# Refining a minibinder against a LytR/AlgR family response regulator

The surface this binder covers is a patch of largely hydrophobic strands, bordered by loops that carry polar, charged and aromatic side chains. It belongs to a LytR/AlgR family response regulator transcription factor from an unclassified Aquirufa, and the sequence may be just one domain of that protein. All structures and binding effects described here are computed, not measured.

Target sequence: MKTTLKLPELQSCLISDVIYIEGKSNYSIIYTKTAEPITMAKTLKKFESQLRLHPFLRIHKSYLINQAHLTSQSLSPENSLQLSNGTILPVSRRKREQIKKSL

Starting binder: QNYLSEEDLQEFKRILERAKKFYGDEEEAINYAKGKLDLILQKRAPGPYIFDESIKDFLRKLNQ

In silico complex, binder last:
């Protein structure tokens, strides 16, 4: 199982350090718990495929989250999901219940 | 609501030229440079920027 994500300019990060990935039109932004956000010319669909053996969940057309970083406190806000870095993302009621059952 | 300055566009150009050294596909290099500029602008002054139109126009002029 792959443990690192290759980044531009011969850099890499631990997949376990990724909190979530935000998709824009033609690029994505990787948010980690320790470093500045990282831009990549890669779509969320490609990240989903690459990370299929890790506990990532697509909760929105623009957000791919790492479920390993979620806790019961992530479900404190109603109708949303709070990540470990304080970010609050929209989530459907169905996906929120799915996450709740997996914690 | 926020506009890209000439300095912002020159920063985009510098990032793009650097990205071409590690992305073989020009479209990938452009998309990477847009993302890097977005992060720089948000860190400096958060808010919505008039982004894609300014970049598209700038790229058109560079090809002339």

The binder has 64 residues and three helices. Its second helix lies across the target's Ile29, Pro37 and Thr39 and alongside the loop running from Lys24 to Tyr27. Its first helix meets the target's Pro8 and Glu9. Each step makes its swaps in the best design so far and is compared with that design.

## Along the binder's second helix

The first step changes lysine 43 to asparagine, removing a binder side chain that forms a salt bridge with the target's Glu36. The variant is thought to be about as able to bind as the starting design. Asn43 makes no lasting contact, so the bridge seems to contribute little, as is common for charge pairs exposed to water. The swap is not kept.

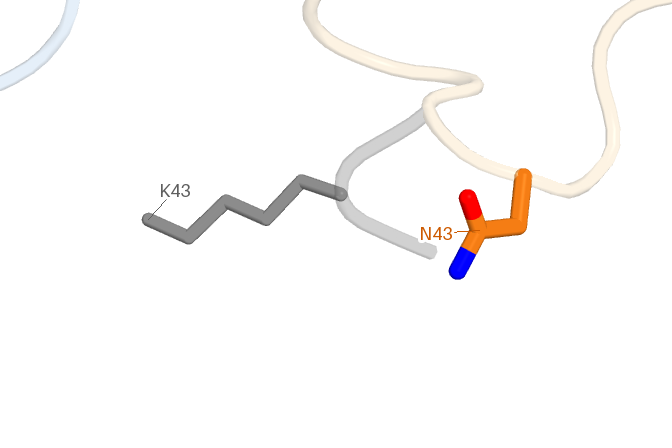
Lysine 43 to asparagine, with the old binder laid onto the new pose and no target residue near enough to draw; close-ups show old side chains in gray, new ones in orange and target residues in blue. Throughout, dashed lines are the polar contacts of just the one model drawn; only those that persist from model to model count as bonds in the text.

Next come asparagine 31 to leucine and lysine 34 to isoleucine. The original residues rest against the target's Asn26 and Tyr27, respectively. Our calculations indicate that the pair disfavors complex formation, and it is dropped. The variant has no reliably placed pose. Branched hydrocarbons may suit this polar loop poorly, though either swap could be responsible.

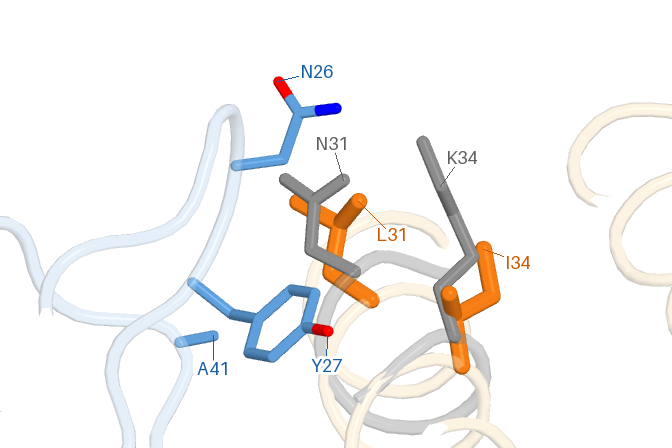
Asparagine 31 to leucine and lysine 34 to isoleucine, with the target's Asn26, Tyr27 and Ala41.

Another step combines tyrosine 23 to isoleucine with lysine 34 to glutamate. Tyr23, in a binder loop, lies against the target's Ala41, and Lys34 against its Tyr27. With these swaps in place, the binder is predicted to underperform the starting design, which stays. The pose is again uncertain. Losing a broad ring and reversing a charge are both plausible costs that cannot be separated here.

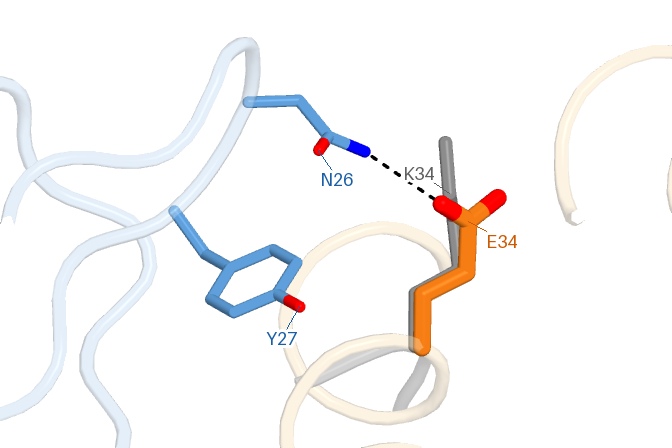
Lysine 34 to glutamate, with the target's Asn26 and Tyr27.

## The first helix and the middle of the interface

The following step makes phenylalanine 22 to asparagine and isoleucine 50 to aspartate. Phe22, on the first helix, leans on the target's Pro8 and Glu9, while Ile50 sits in a loop without a steady contact. The binder's modelled hold on the target tightens, and both swaps are carried forward.

Neither new residue touches the target consistently, and the binder's Lys36 eases away from the target's Thr39, so the contacts do not explain the gain. Replacing two greasy side chains with polar ones may simply suit positions that see water.

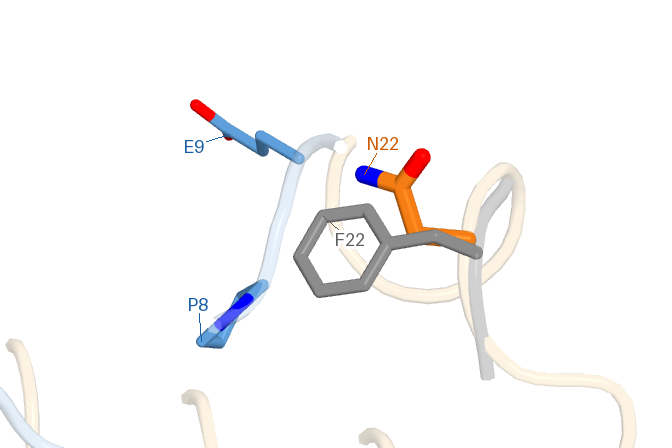
Phenylalanine 22 to asparagine, with the target's Pro8 and Glu9.

Lysine 34 to arginine is tried alone, at the position that lies against the target's Tyr27. The predicted interaction suffers badly, leaving no dependable pose, and Lys34 stays. Arginine keeps the positive charge, so charge alone is not enough. Together with the isoleucine and glutamate variants, this suggests that the site favors lysine's slender, flexible chain and small charged tip.

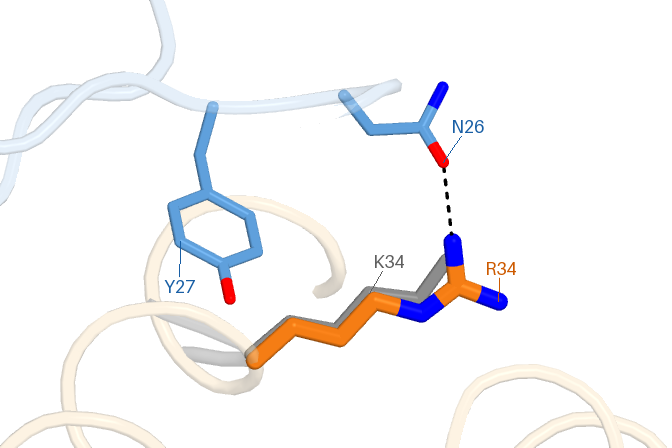
Lysine 34 to arginine, with the target's Asn26 and Tyr27.

Leucine 39 to asparagine then comes with phenylalanine 51 to isoleucine. Leu39 nestles against the target's Ile29 and Pro37, whereas Phe51, in a loop, only grazes its Tyr27. In silico, affinity falls far below that of the best design so far, and the pair is discarded. No convincing complex emerges. An amide on a hydrophobic patch would give up water without gaining good partners, although Phe51 might also support the binder's fold.

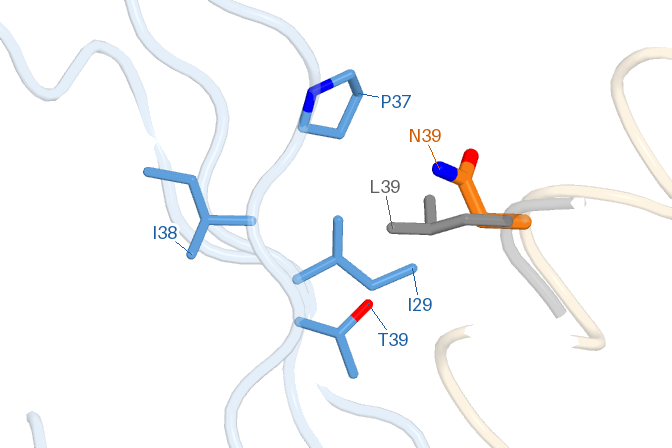
Leucine 39 to asparagine, with the target's Ile29, Pro37, Ile38 and Thr39.

## Around the target's Lys24 to Tyr27 loop

The next swaps are lysine 36 to leucine and aspartate 52 to glutamine. Lys36 now just brushes the target's Thr39, and Asp52, on the third helix, is only lightly in touch with its Ser25. This variant is expected to be better able to bind, and it becomes the best design so far.

Gln52 hydrogen bonds to the target's Tyr27, while Leu36 remains at the fringe of Thr39. Elsewhere, the binder's Tyr32 gains a hydrogen bond to the target's Glu9, and its Leu39 reaches the target's Ile38. The second helix may be seating more snugly, but neither swap can claim the credit alone.

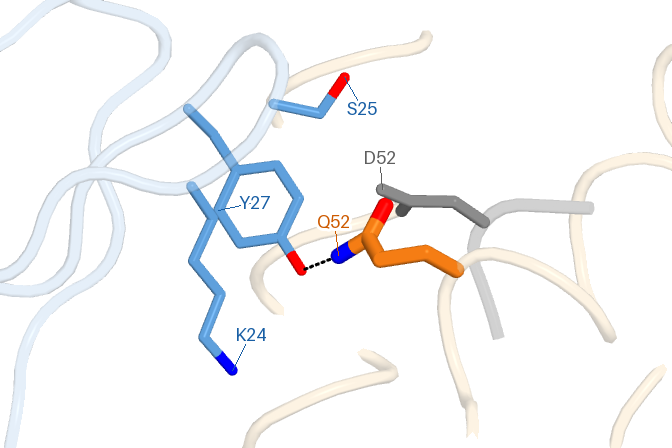
Aspartate 52 to glutamine, with the old binder laid onto the new pose and the target's Lys24, Ser25 and Tyr27.

Asparagine 31 to glutamine and aspartate 38 to glutamate each lengthen a side chain by one carbon. Asn31 touches the target's Asn26. Asp38 forms a salt bridge with the target's Lys24, and both rests on and hydrogen bonds to its Tyr27. Our calculations indicate that the pair strongly disfavors complex formation, so it is set aside. The binder's placement becomes uncertain. Because the functional groups are unchanged, reach is a likely problem at one or both positions: hydrogen bonds tolerate only a narrow range of distances and angles.

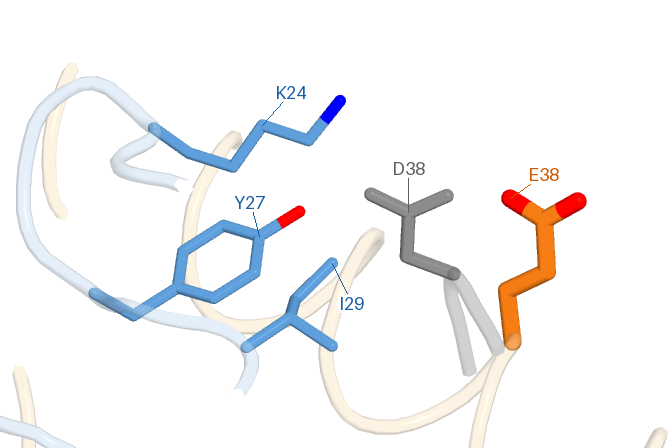
Aspartate 38 to glutamate, with the target's Lys24, Tyr27 and Ile29.

Proline 48 to aspartate, in a loop, is paired with serine 54 to glutamate, on the third helix. Neither original residue has a regular partner on the target. With these in place, the binder is predicted to outbind the best design so far, and both are kept.

The new acids also stay clear of the target. The binder's Leu39 adds contact with the target's Thr39, while its Gln52 loses the hydrogen bond to Tyr27. Any benefit is probably indirect, perhaps through the loop's shape or a general attraction to the lysine-rich target.

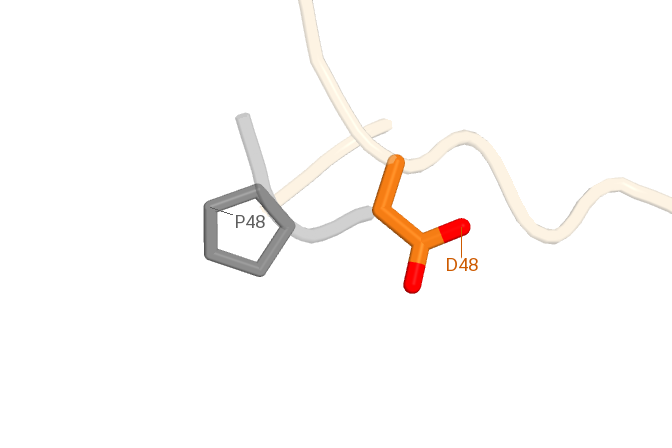
Proline 48 to aspartate, with the old binder laid onto the new pose and no target residue close enough to show.

Arginine 18 to tyrosine and asparagine 31 to isoleucine follow. Arg18, on the first helix, lies against the target's Glu9 and forms a salt bridge with it, and Asn31 meets the target's Asn26. The computed hold loosens sharply, and neither swap is retained. No pose can be trusted. Tyrosine cannot supply arginine's charge and isoleucine lacks asparagine's amide, so the variant may lose polar anchoring at two separate places.

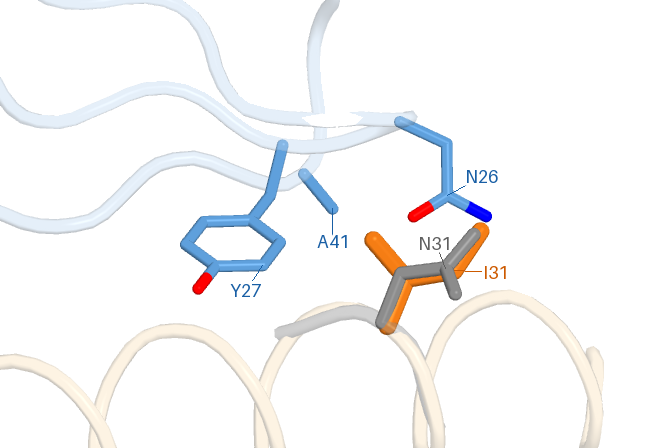
Asparagine 31 to isoleucine, with the target's Asn26, Tyr27 and Ala41.

Glutamine 52 to aspartate restores the starting residue where Gln52 now skims the target's Ser25 and Asn26. The modelled interaction suffers, so Gln52 remains. Asp52 does hydrogen bond to the target's Ser25, but the binder's Tyr32 loses its hydrogen bond to Glu9. In this background, a gain at one edge may come at the expense of the other.

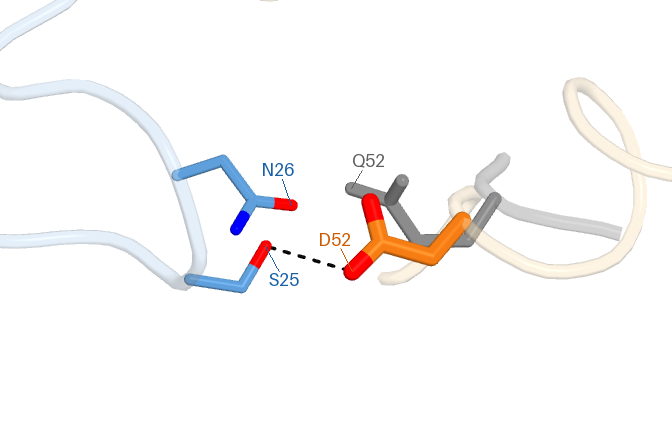
Glutamine 52 to aspartate, with the target's Ser25 and Asn26.

## The flanking helices and the target's strands

Isoleucine 15 to leucine alters a first-helix residue with no persistent target contact. In silico, affinity improves over the best design so far, and Leu15 is carried forward. It makes no steady contact either, so the interface offers no direct explanation. Leucine generally fits a helix better than isoleucine, which branches close to the backbone, and it may steady the helix that presents Arg18.

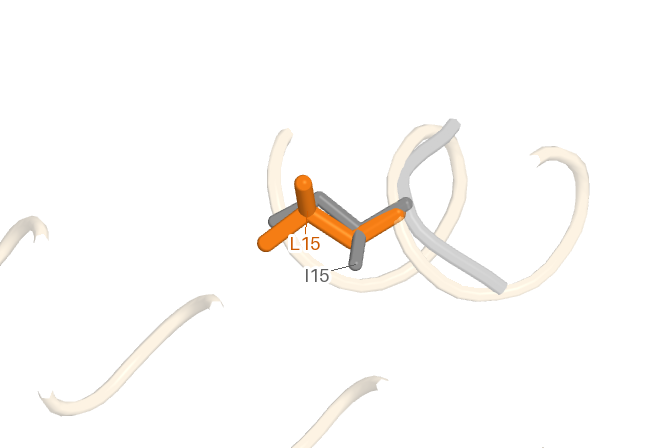
Isoleucine 15 to leucine, with no target residue near enough to appear.

Arginine 18 to asparagine is combined with asparagine 31 to histidine. Arg18 still pairs with the target's Glu9, and Asn31 now hydrogen bonds to the backbone of the target's Asn26 as well as touching that residue. The variant is thought to be far less able to bind and is not kept. Its pose is unresolved. Both replacements are polar, which suggests that polarity is no substitute for arginine's reach and charge, asparagine's compact shape, or both.

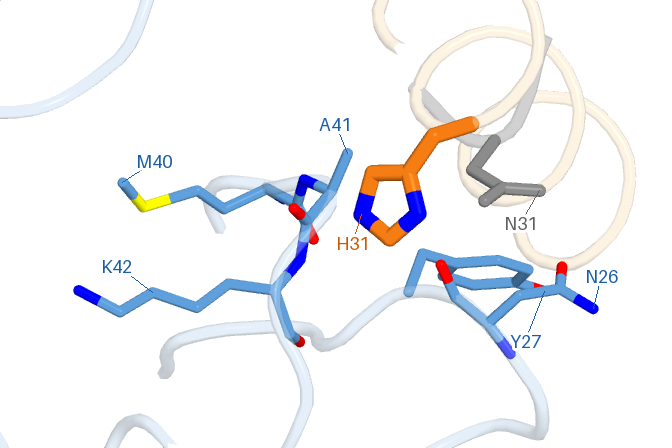
Asparagine 31 to histidine, with the variant laid onto the earlier design's pose and the target's Asn26, Tyr27, Met40, Ala41 and Lys42.

Glutamine 52 to aspartate is tried again, now with Leu15 present. As before, Gln52 makes only glancing contact with the target's Ser25 and Asn26. Our calculations indicate that the swap favors complex formation, and it is adopted.

Asp52 again hydrogen bonds to Ser25, but this time the binder's Tyr32 keeps its bond to the target's Glu9, and its Asn22 settles against the target's Pro8. The two backgrounds differ only at position 15, so Leu15 may let both edges engage at once. Variation between predictions could also contribute to the reversal.

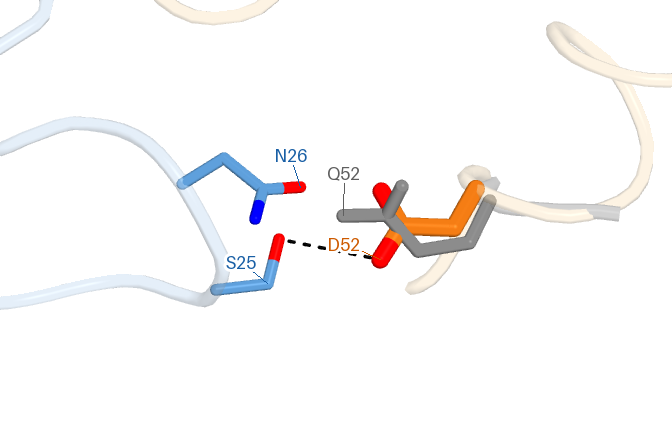
Glutamine 52 to aspartate in the Leu15 background, with the target's Ser25 and Asn26.

Leucine 39 to histidine is tested with phenylalanine 51 to isoleucine. Leu39 by now spans the target's Ile29, Pro37, Ile38 and Thr39, while Phe51 sits at the edge of its Tyr27. With this pair in place, the binder is predicted to fall well short of the best design so far, which stands. There is no credible pose. A polar ring probably fits the patch poorly, but the earlier Asn39 variant also carried Ile51, so that swap could underlie both losses.

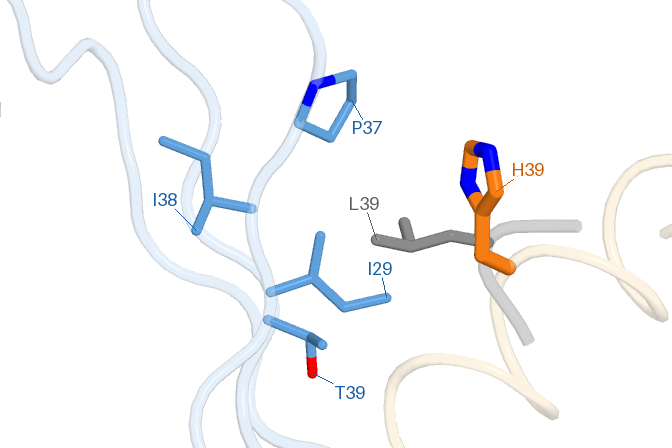
Leucine 39 to histidine, with the variant laid onto the earlier design's pose and the target's Ile29, Pro37, Ile38 and Thr39.

Aspartate 38 to arginine and leucine 39 to methionine change neighbors on the second helix. Asp38 engages the target's Lys24 and Tyr27, and Leu39 covers the hydrophobic patch beside them. The predicted hold loosens greatly, and the swaps are dropped. The complex has no well-defined arrangement. Arginine would bring a positive charge toward Lys24, and methionine, though hydrophobic, lacks leucine's branched shape. Either could be costly.

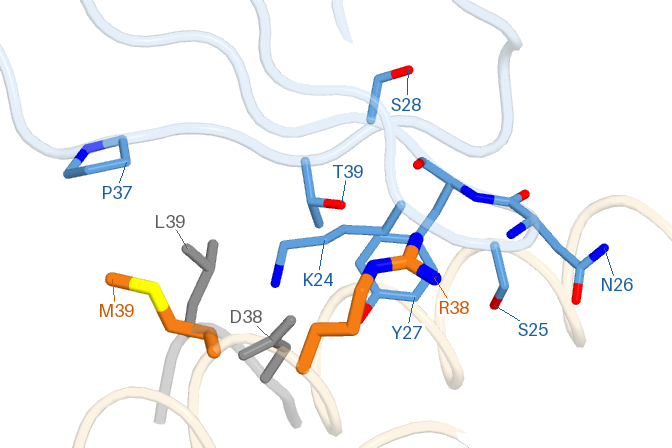
Aspartate 38 to arginine and leucine 39 to methionine, with the variant laid onto the earlier design's pose and target residues including Lys24, Tyr27, Pro37 and Thr39.

## What this target wants from a binder

The best design overall carries Leu15, Asn22, Leu36, Asp48, Asp50 and Glu54, with position 52 back at its original aspartate. It is predicted to bind far better than the start, and its interface is modelled with confidence.

Final binder: QNYLSEEDLQEFKRLLERAKKNYGDEEEAINYAKGLLDLILQKRAPGDYDFDEEIKDFLRKLNQ

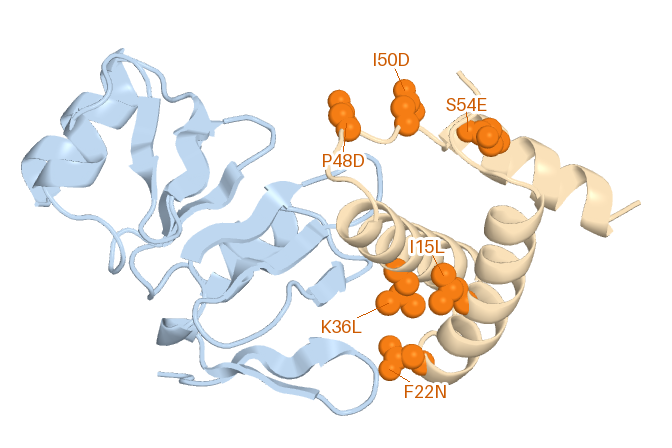
The whole final complex, with the target in pale blue, the binder in pale orange and side chains that differ from the start as orange spheres.

The predictions favor a hydrophobic center surrounded by closely fitted polar contacts. In the center, the binder's Leu39 covers the target's Ile29, Pro37, Ile38 and Thr39. The binder's Leu36 and Tyr32 also lie on Thr39, and Tyr32 extends to Pro8 and hydrogen bonds to Glu9.

Along the target's polar loop, the favored side chains are a short acid at binder position 38 for Lys24 and Tyr27, a small amide at 31 for Asn26, and lysine at 34, which lies on Tyr27 and hydrogen bonds to Asn26. Aspartate at 52 bonds to Ser25, but is preferred only once Leu15 is present. On the other side, the binder's Arg18 pairs with the target's Glu9, Asn22 touches Pro8 and bonds to the backbone of Glu9, and Tyr23 rests on Ala41 and bonds to its backbone. The salt bridge from binder position 43 appears dispensable.

The predictions argue against replacing binder residues 18, 31, 34, 38 and 39, even with close chemical relatives, although only position 34 is tested alone. They favor leaving those anchors intact and refining their surroundings, with a helix-friendly leucine at 15 and acidic side chains at 48, 50 and 54, away from direct contact.